# Mutating a nanobody against a cyanobacterial DUF86 protein

Our target was a DUF86 domain-containing protein from Cyanobacteriota, possibly just one domain of it: MILSEGNLLIHWFMDAIHQVIRSNYALLADAIQAELMFLSTLSELIEDPTFRESIAEVIYSLGELSDTIDLQRRYLRSR

Our starting binder was this nanobody, numbered sequentially along its chain: QVQLQESGGGLVQAGGSLRLSCAASGNIFSIYAMGWYRQAPGKEREFVAAIRRNGIPRYADSVKGRFTISRDNAKNTVYLQMNSLKPEDTAVYYCASRNKYYWGQGTQVTVSS

The two are predicted to dock like this:
């Protein structure tokens, strides 16, 4: 079955949007990994235990966000 | 020097159980929460479970109720108890620090039907 011209345009548009979203998730994943590297370095240099614990909580939260982004990227690629 | 080392993988029948271990260097274990990831052939690595330094766990939806992550601070070791295993759990399982900077070499888990 041949799709109508309107249906073909809609499919093309949805594919283009998905590609933009995938590109933005890739950029965000890279930024998060850079922040994880920076915070890990800072945590290893800081001696104050309260400050180190605060940094550790941020690292954990960014790791969770990184996992969530990886899941979203995988979903978008399988689409 | 090896900083994270997995063990305990192997071949098991569906419905069976395995326990994975990850020995970590003390400076990694004391600073970071720890987690498990897995990668099946031809697929991307995916999150399985993580455990905070205070012992609070988090699981992927696909393994909740079947897998249990735990940590032993005296041994600097993280465990993944895998029960009710399914063929789709077949993968190389990796131990990692939560910052995703330190990774083990992986241990193969194969679940036959």
């Amino acid at each position: 079955m041949i799709l109508s011209e309107g249906n073909l345009l809609i499919h093309w548009f949805m594919d283009a949007i998905h590609q933009v979203i995938r590109s933005n998730y890739a950029l965000l994943a890279d930024a998060i990994q850079a922040e994880l590297m920076f915070l890990s370095t800072l945590s290893e240099l800081i001696e104050d235990p309260t400050f180190r614990e605060s940094i550790a909580e941020v690292i954990y939260s960014l790791g969770e966000l990184s996992d969530t982004i990886d899941l979203q990227r995988r979903y978008l690629r399988s689409r | 020097q090896v900083q994270l080392q997995e063990s305990g993988g192997g071949l098991v029948q569906a419905g069976g159980s395995l326990r994975l271990s990850c020995a970590a260097s003390g400076n990694i274990f004391s600073i970071y929460a720890m987690g498990w990831y897995r990668q099946a052939p031809g697929k991307e690595r995916e999150f399985v479970a993580a455990i905070r330094r205070n012992g609070i766990p988090r699981y992927a939806d696909s393994v909740k109720g079947r897998f249990t992550i735990s940590r032993d601070n005296a041994k600097n070791t993280v465990y993944l108890q895998m029960n009710s295993l399914k063929p789709e759990d077949t993968a190389v399982y990796y131990c990692a620090s939560r910052n995703k900077y330190y990774w083990g070499q992986g241990t193969q888990v194969t679940v036959s039907s």

The site was a helical surface of the target. It offered hydrophobic and aromatic side chains at M37, I59 and Y60, acidic ones including E57, E64 and D67, and basic ones at R74 and R77. The nanobody met it with all three CDR loops and part of its framework.

All the structures and binding outcomes we'll see were computed, and none was measured. Each design was made from the best one so far, the incumbent, and compared with it.

## Y102H

We begin in CDR3, where Y102H was predicted to be neutral. The binder's tyrosine had hydrogen-bonded to target E44, whereas histidine made no steady contact, and binder Y32 lost its own bond to E44 too. That suggests bonding to this glutamate contributed little. The starting design remained the incumbent.

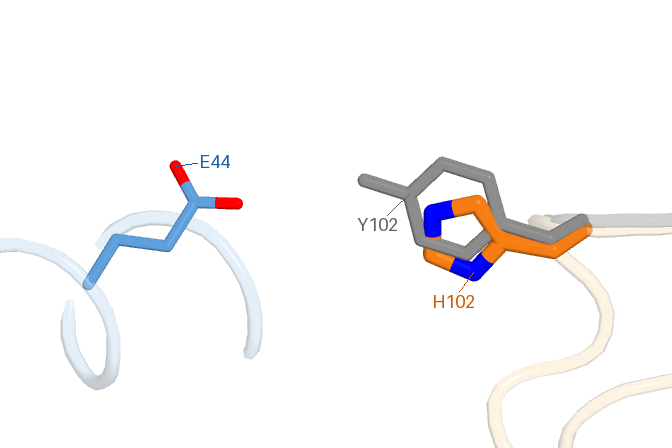
Y102H beside target E44, with the old side chain in gray, the new one in orange and the target's residues in blue. Here and below, any dashes link polar atoms that lie close in one sampled model; the text goes by what most predictions agree on, which may be fewer bonds.

## R53T

In CDR2, R53T was predicted to be deleterious. The arginine had formed a salt bridge with target E53, which a short, uncharged threonine cannot do. Losing that pairing may have been the cost, although the mutant could not be placed confidently on the target. The incumbent stayed.

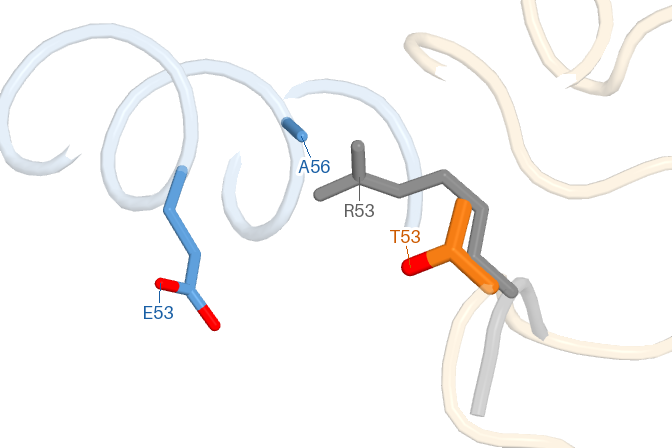
R53T with target E53 and A56.

## R52L, R58N and N99L

Together, R52L, R58N and N99L gave a deleterious prediction and were dropped. In CDR2, binder R52 had paired with target E57 and lain against Y60, while binder R58 had paired with target E64. In CDR3, N99 had hydrogen-bonded to target S40. The replacements removed charges and a polar amide, but with no reliable model of the complex, we can't say which mattered.

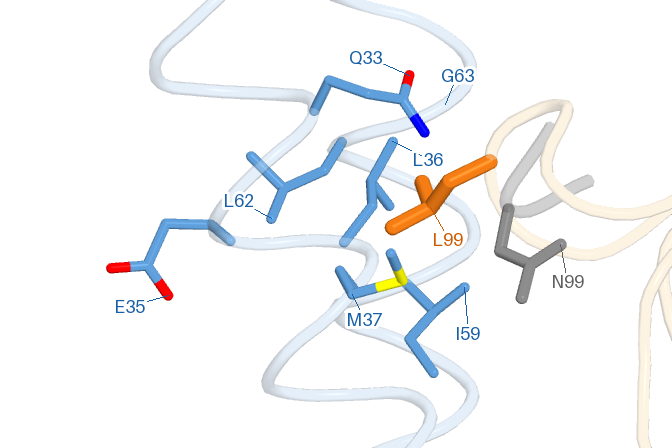
N99L laid onto the incumbent's pose, near target Q33, L36, M37 and I59.

## K100G

The CDR3 mutation K100G was also predicted to be deleterious. The lysine had rested against target S66, hydrogen-bonded to it, and formed salt bridges with D67 and D70. Glycine offers no side chain for any of that and may loosen the loop. No convincing pose emerged, and the lysine stayed.

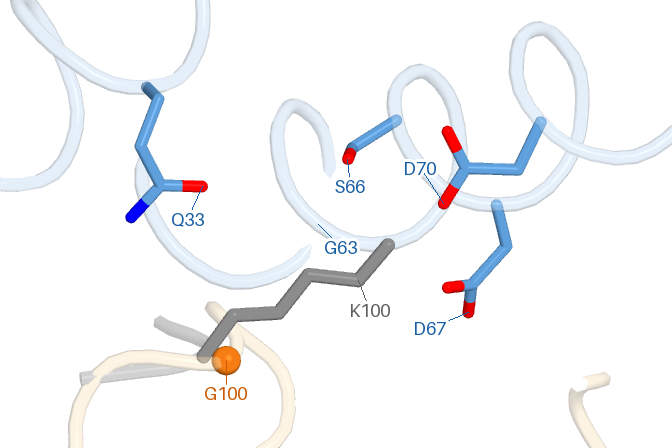
K100G overlaid on the incumbent's pose, with target S66, D67 and D70.

## R52Y, R53K and Y101M

The prediction for R52Y, R53K and Y101M was deleterious. Lysine preserved the binder's charge at 53, but tyrosine at 52 could not form a salt bridge with target E57, and methionine replaced the CDR3 ring that had leaned on target M37. The new contacts were uncertain, the effects were inseparable, and none of these mutations was kept.

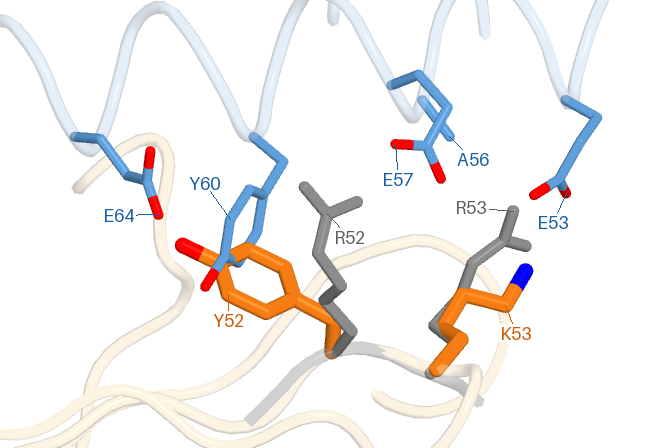
R52Y and R53K placed on the incumbent's pose, near target E53, E57 and Y60.

## R52N, R98A and K100G

Combining R52N, R98A and K100G was predicted to be deleterious. Binder R98, in CDR3, had lain along target Y60 and E64 and formed a salt bridge with D67. All three mutations took positive charge away from an acidic surface, and no trustworthy pose remained. Since K100G had fared poorly alone, this discarded design told us little about the other two.

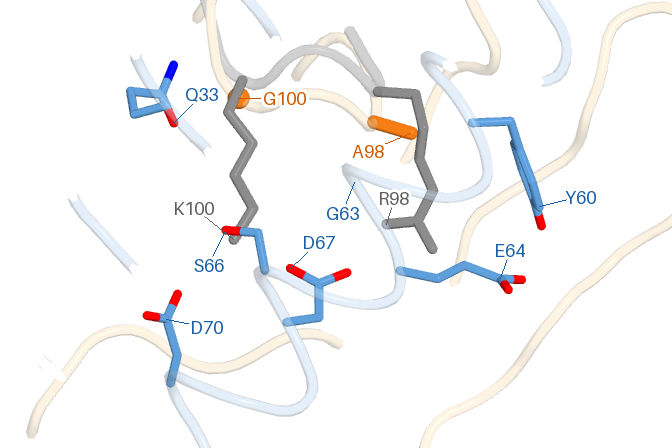
R98A and K100G superimposed on the incumbent's pose, with target Y60, E64, D67 and D70.

## R52K, R98W and Y101Q

Next came R52K, R98W and Y101Q, a set predicted to be deleterious. It kept the binder's charge at 52, put a bulky ring at 98 near target Y60, and offered target M37 a polar amide in place of an aromatic partner. Any of these might have disturbed the fit, and the modelled complex was too uncertain to tell. The incumbent held.

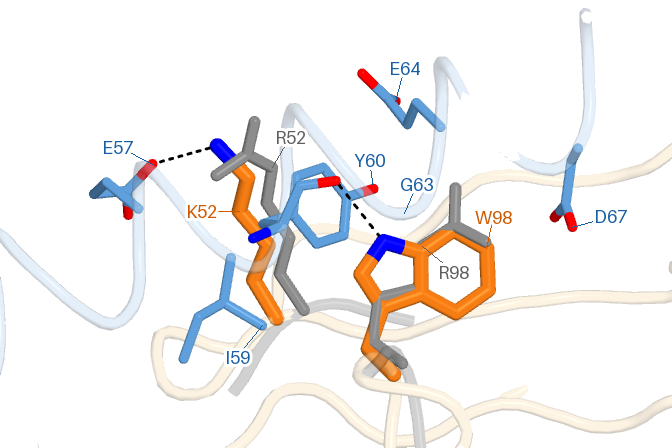
R98W and R52K near target E57, Y60, E64 and D67.

## Y32H, R52M and R53G

A deleterious prediction followed for Y32H, R52M and R53G. In CDR1, Y32 had sat against target S40 and I59 and hydrogen-bonded to E44. This design shrank that ring while removing the arginines facing target E57 and E53. It found no dependable pose, and no single mutation could be blamed. We still had the starting design as incumbent.

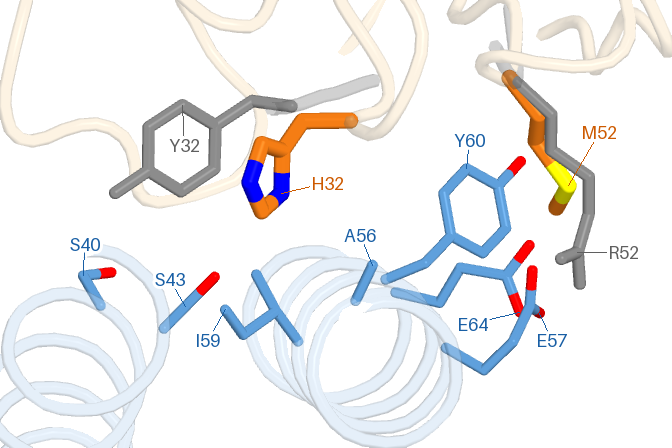
Y32H and R52M laid over the incumbent's pose, near target S40, E57, I59 and Y60.

## I31F

In CDR1, I31F was predicted to be beneficial. The isoleucine had only grazed target S43, E44, R52 and A56. Phenylalanine settled against target S43, R52, A56 and I59, so its broad, flat ring probably filled a patch that isoleucine had left loosely covered.

Binder Y32 switched its hydrogen bond from target E44 to S40, and binder Y102 also let go of E44. Once again, that glutamate seemed dispensable. This design became the incumbent.

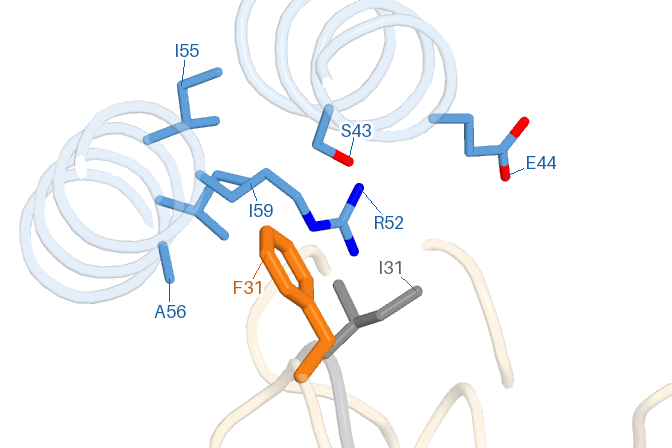
I31F among target S43, E44, R52, I55, A56 and I59.

## K100G with F31 in place

On the new incumbent, K100G was predicted to be strongly deleterious. The lysine had still been engaging target S66, D67 and D70, and without it the binder could not be positioned reliably. Better packing in CDR1 apparently did not make up for its absence, so the mutation was dropped.

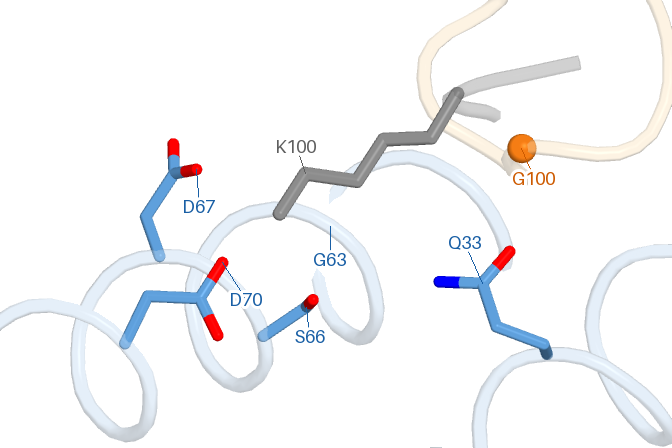
K100G near target G63, S66, D67 and D70.

## N99T

For N99T, the predicted effect was highly deleterious. The binder's asparagine had hydrogen-bonded to target S40, while its backbone bonded to Q33. Threonine is also polar, but it is shorter and branches close to the backbone, so it may have missed S40 or distorted CDR3. No firm pose was available to settle the question, and asparagine stayed.

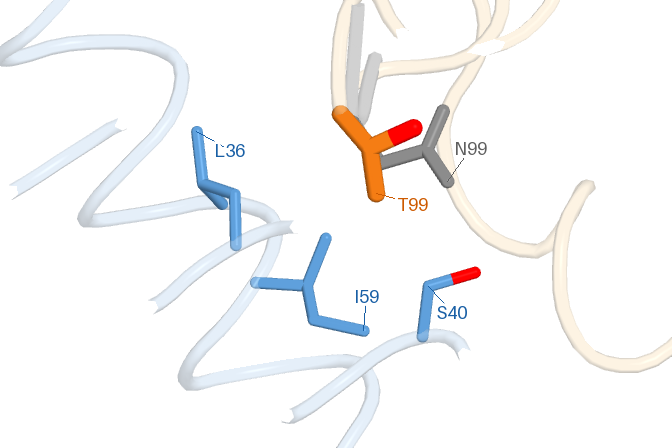
N99T with target L36, S40 and I59.

## R52V

Back in CDR2, R52V was predicted to be severely deleterious. Arginine had done double duty, laying its long side chain against target Y60 and pairing its charge with E57. Valine has neither the reach nor the charge, a plausible reason why no credible complex emerged. The incumbent was unchanged.

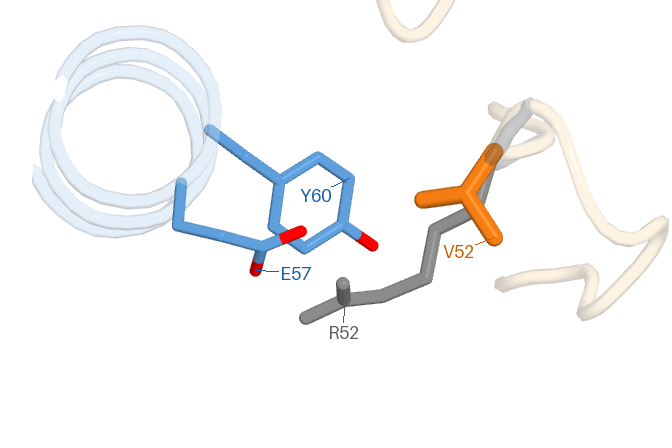
R52V set onto the incumbent's pose, with target E57 and Y60.

## K100N

K100N drew a strongly deleterious prediction and was not kept. Asparagine can form hydrogen bonds, as the lysine had with target S66, but it cannot form salt bridges with D67 and D70. Its placement was unresolved. Taken with the glycine results, this suggests that the binder needed length and positive charge here, beyond simple polarity.

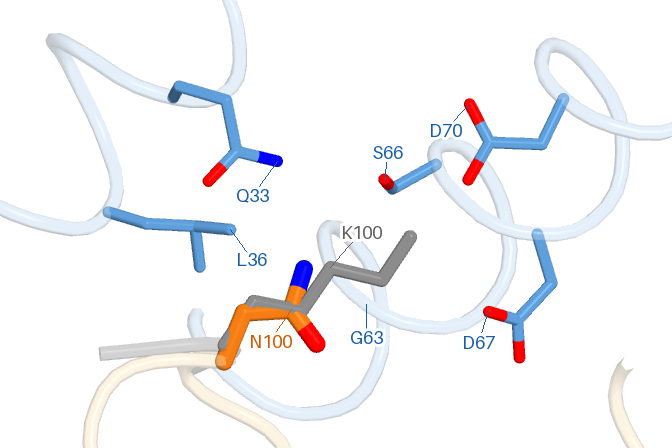
K100N beside target G63, S66, D67 and D70.

## R52N

On its own, R52N was predicted to be highly deleterious, again with no reliable pose. A short, neutral amide was probably a poor substitute for arginine's contacts with target E57 and Y60. Neither a small hydrophobic residue nor a small polar one had served at binder position 52, and the incumbent stood.

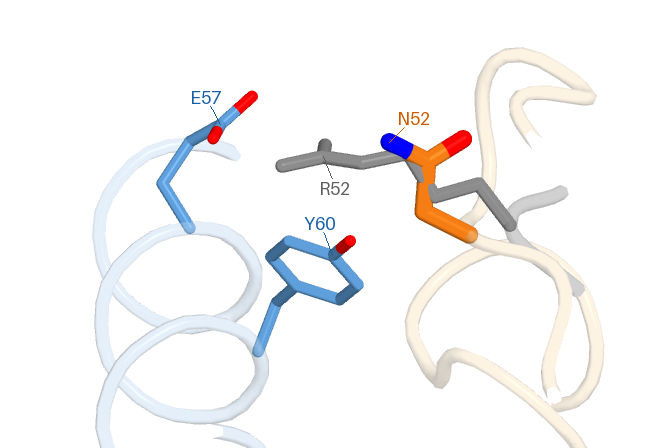
R52N with target E57 and Y60.

## R98N

In CDR3, R98N was predicted to be beneficial. The arginine had pressed against target Y60, G63 and E64, with salt bridges to E64 and D67. Asparagine only brushed target I59, Y60 and G63, while binder R58 gained a salt bridge to D67.

Those direct losses don't explain the improvement. One possibility is that R98 had crowded the binder's other basic residues around the same acids, and removing it let R58 settle in. N98 joined F31 in the incumbent.

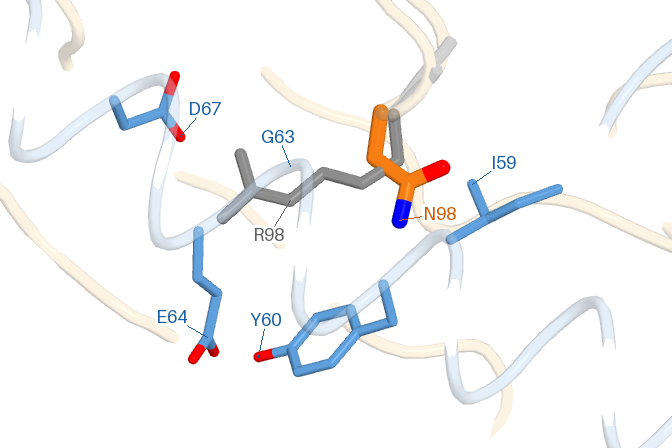
R98N among target I59, Y60, G63, E64 and D67.

## A33G, R53N and N98S

The combination of A33G, R53N and N98S was predicted to be beneficial. In CDR1, glycine kept only a light touch on target Y60, where alanine had packed. Asparagine at 53 gave up the salt bridge to target E53 and just skimmed A56. Serine at 98 now nestled against target Y60.

Elsewhere, binder A50 came to rest on target Y60, binder R58 hydrogen-bonded to it, and binder F31 reached target I55. The salt bridges from binder R58 to target E64 and from binder K100 to target D70 disappeared.

Smaller side chains may have let the nanobody close in around Y60, though no one mutation can take the credit. Despite the earlier R53T result, arginine at 53 was not required in this setting. All three mutations passed into the incumbent.

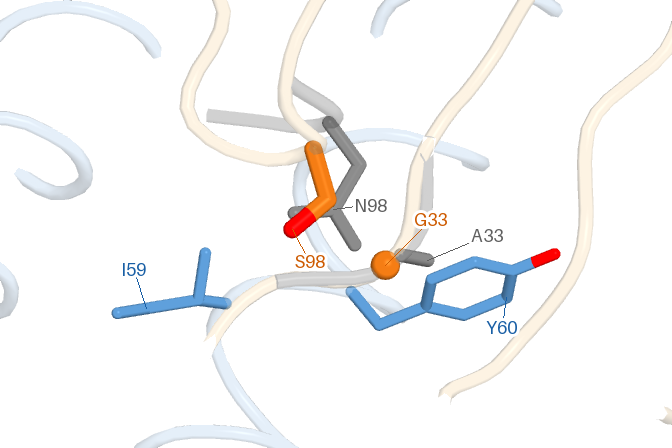
N98S and A33G near target I59 and Y60.

## F31Y, R52Y and Y101L

Together, F31Y, R52Y and Y101L were predicted to be strongly deleterious. They added a hydroxyl to the binder ring lying on target I55, A56 and I59, replaced the arginine against target Y60, and removed the ring beside target M37. Without a believable pose, the cause stayed open, and the set was dropped.

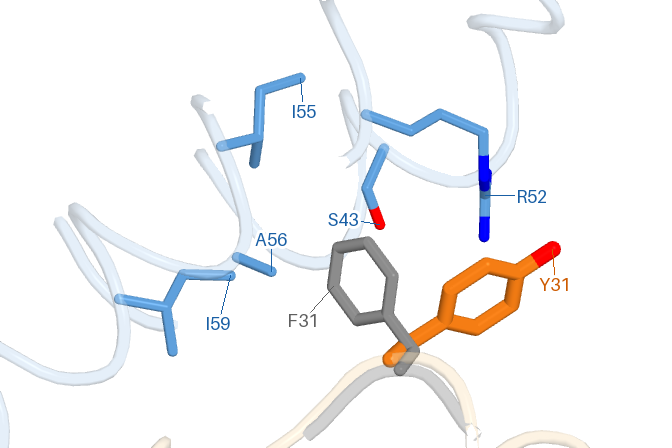
F31Y laid onto the incumbent's pose, with target S43, R52, I55, A56 and I59.

## R52W

The prediction for R52W was severely deleterious. In this incumbent, binder R52 lay against target Y60 with no steady salt bridge to E57, yet a large aromatic replacement yielded no secure pose. Arginine's slender, flexible shape may have mattered, along with its charge near an acidic surface. The arginine stayed.

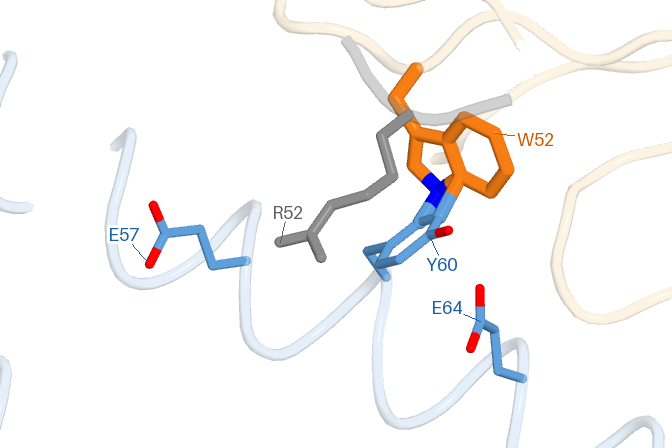
R52W near target E57, Y60 and E64.

## What this target wants from a binder

The best design carried I31F, A33G, R53N and R98S. It was predicted to bind far better than the start, although its modelled interface was only moderately confident.

Its sequence was: QVQLQESGGGLVQAGGSLRLSCAASGNIFSFYGMGWYRQAPGKEREFVAAIRNNGIPRYADSVKGRFTISRDNAKNTVYLQMNSLKPEDTAVYYCASSNKYYWGQGTQVTVSS

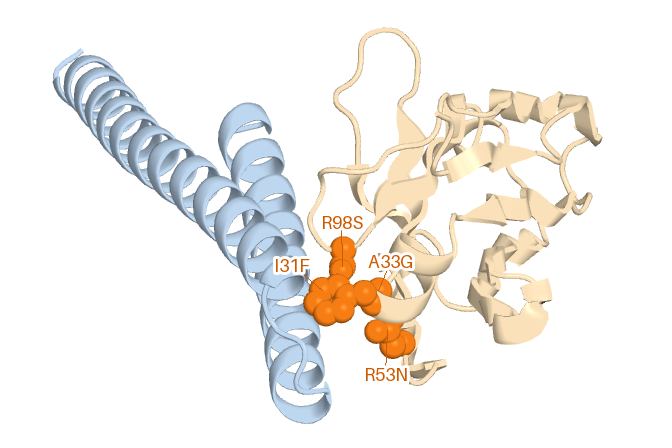
The final complex, with the target in pale blue, the binder in pale orange and the side chains that differ from the start as orange spheres.

The predictions favor phenylalanine at binder position 31, covering the patch around target I55, A56 and I59. Around target Y60, they favor a compact residue at binder position 98, either asparagine or the serine that arrived together with G33 and N53.

They also favor keeping long, positive side chains at binder positions 52 and 100, with R52 against target Y60 and K100 reaching target G63 and D67. Binder N99 is best left bonded to target Q33 and S40. Shortening the lysine, swapping the asparagine for threonine, or replacing the arginine with a small or bulky neutral residue are the changes to avoid.

Other binder residues supported the modelled interface but were never mutated alone: Y32 at target S40 and I59, A50 at Y60, R58 at Y60, E64 and D67, and Y101 at M37. In the framework, Y37 and F47 met target D67, while E44 and E46 paired with target R77 and R74.

Hydrogen bonds to target E44 appeared expendable, and so did some salt bridges. On this surface, the predictions favor a close fit with well-placed positive charges over pairing every acid.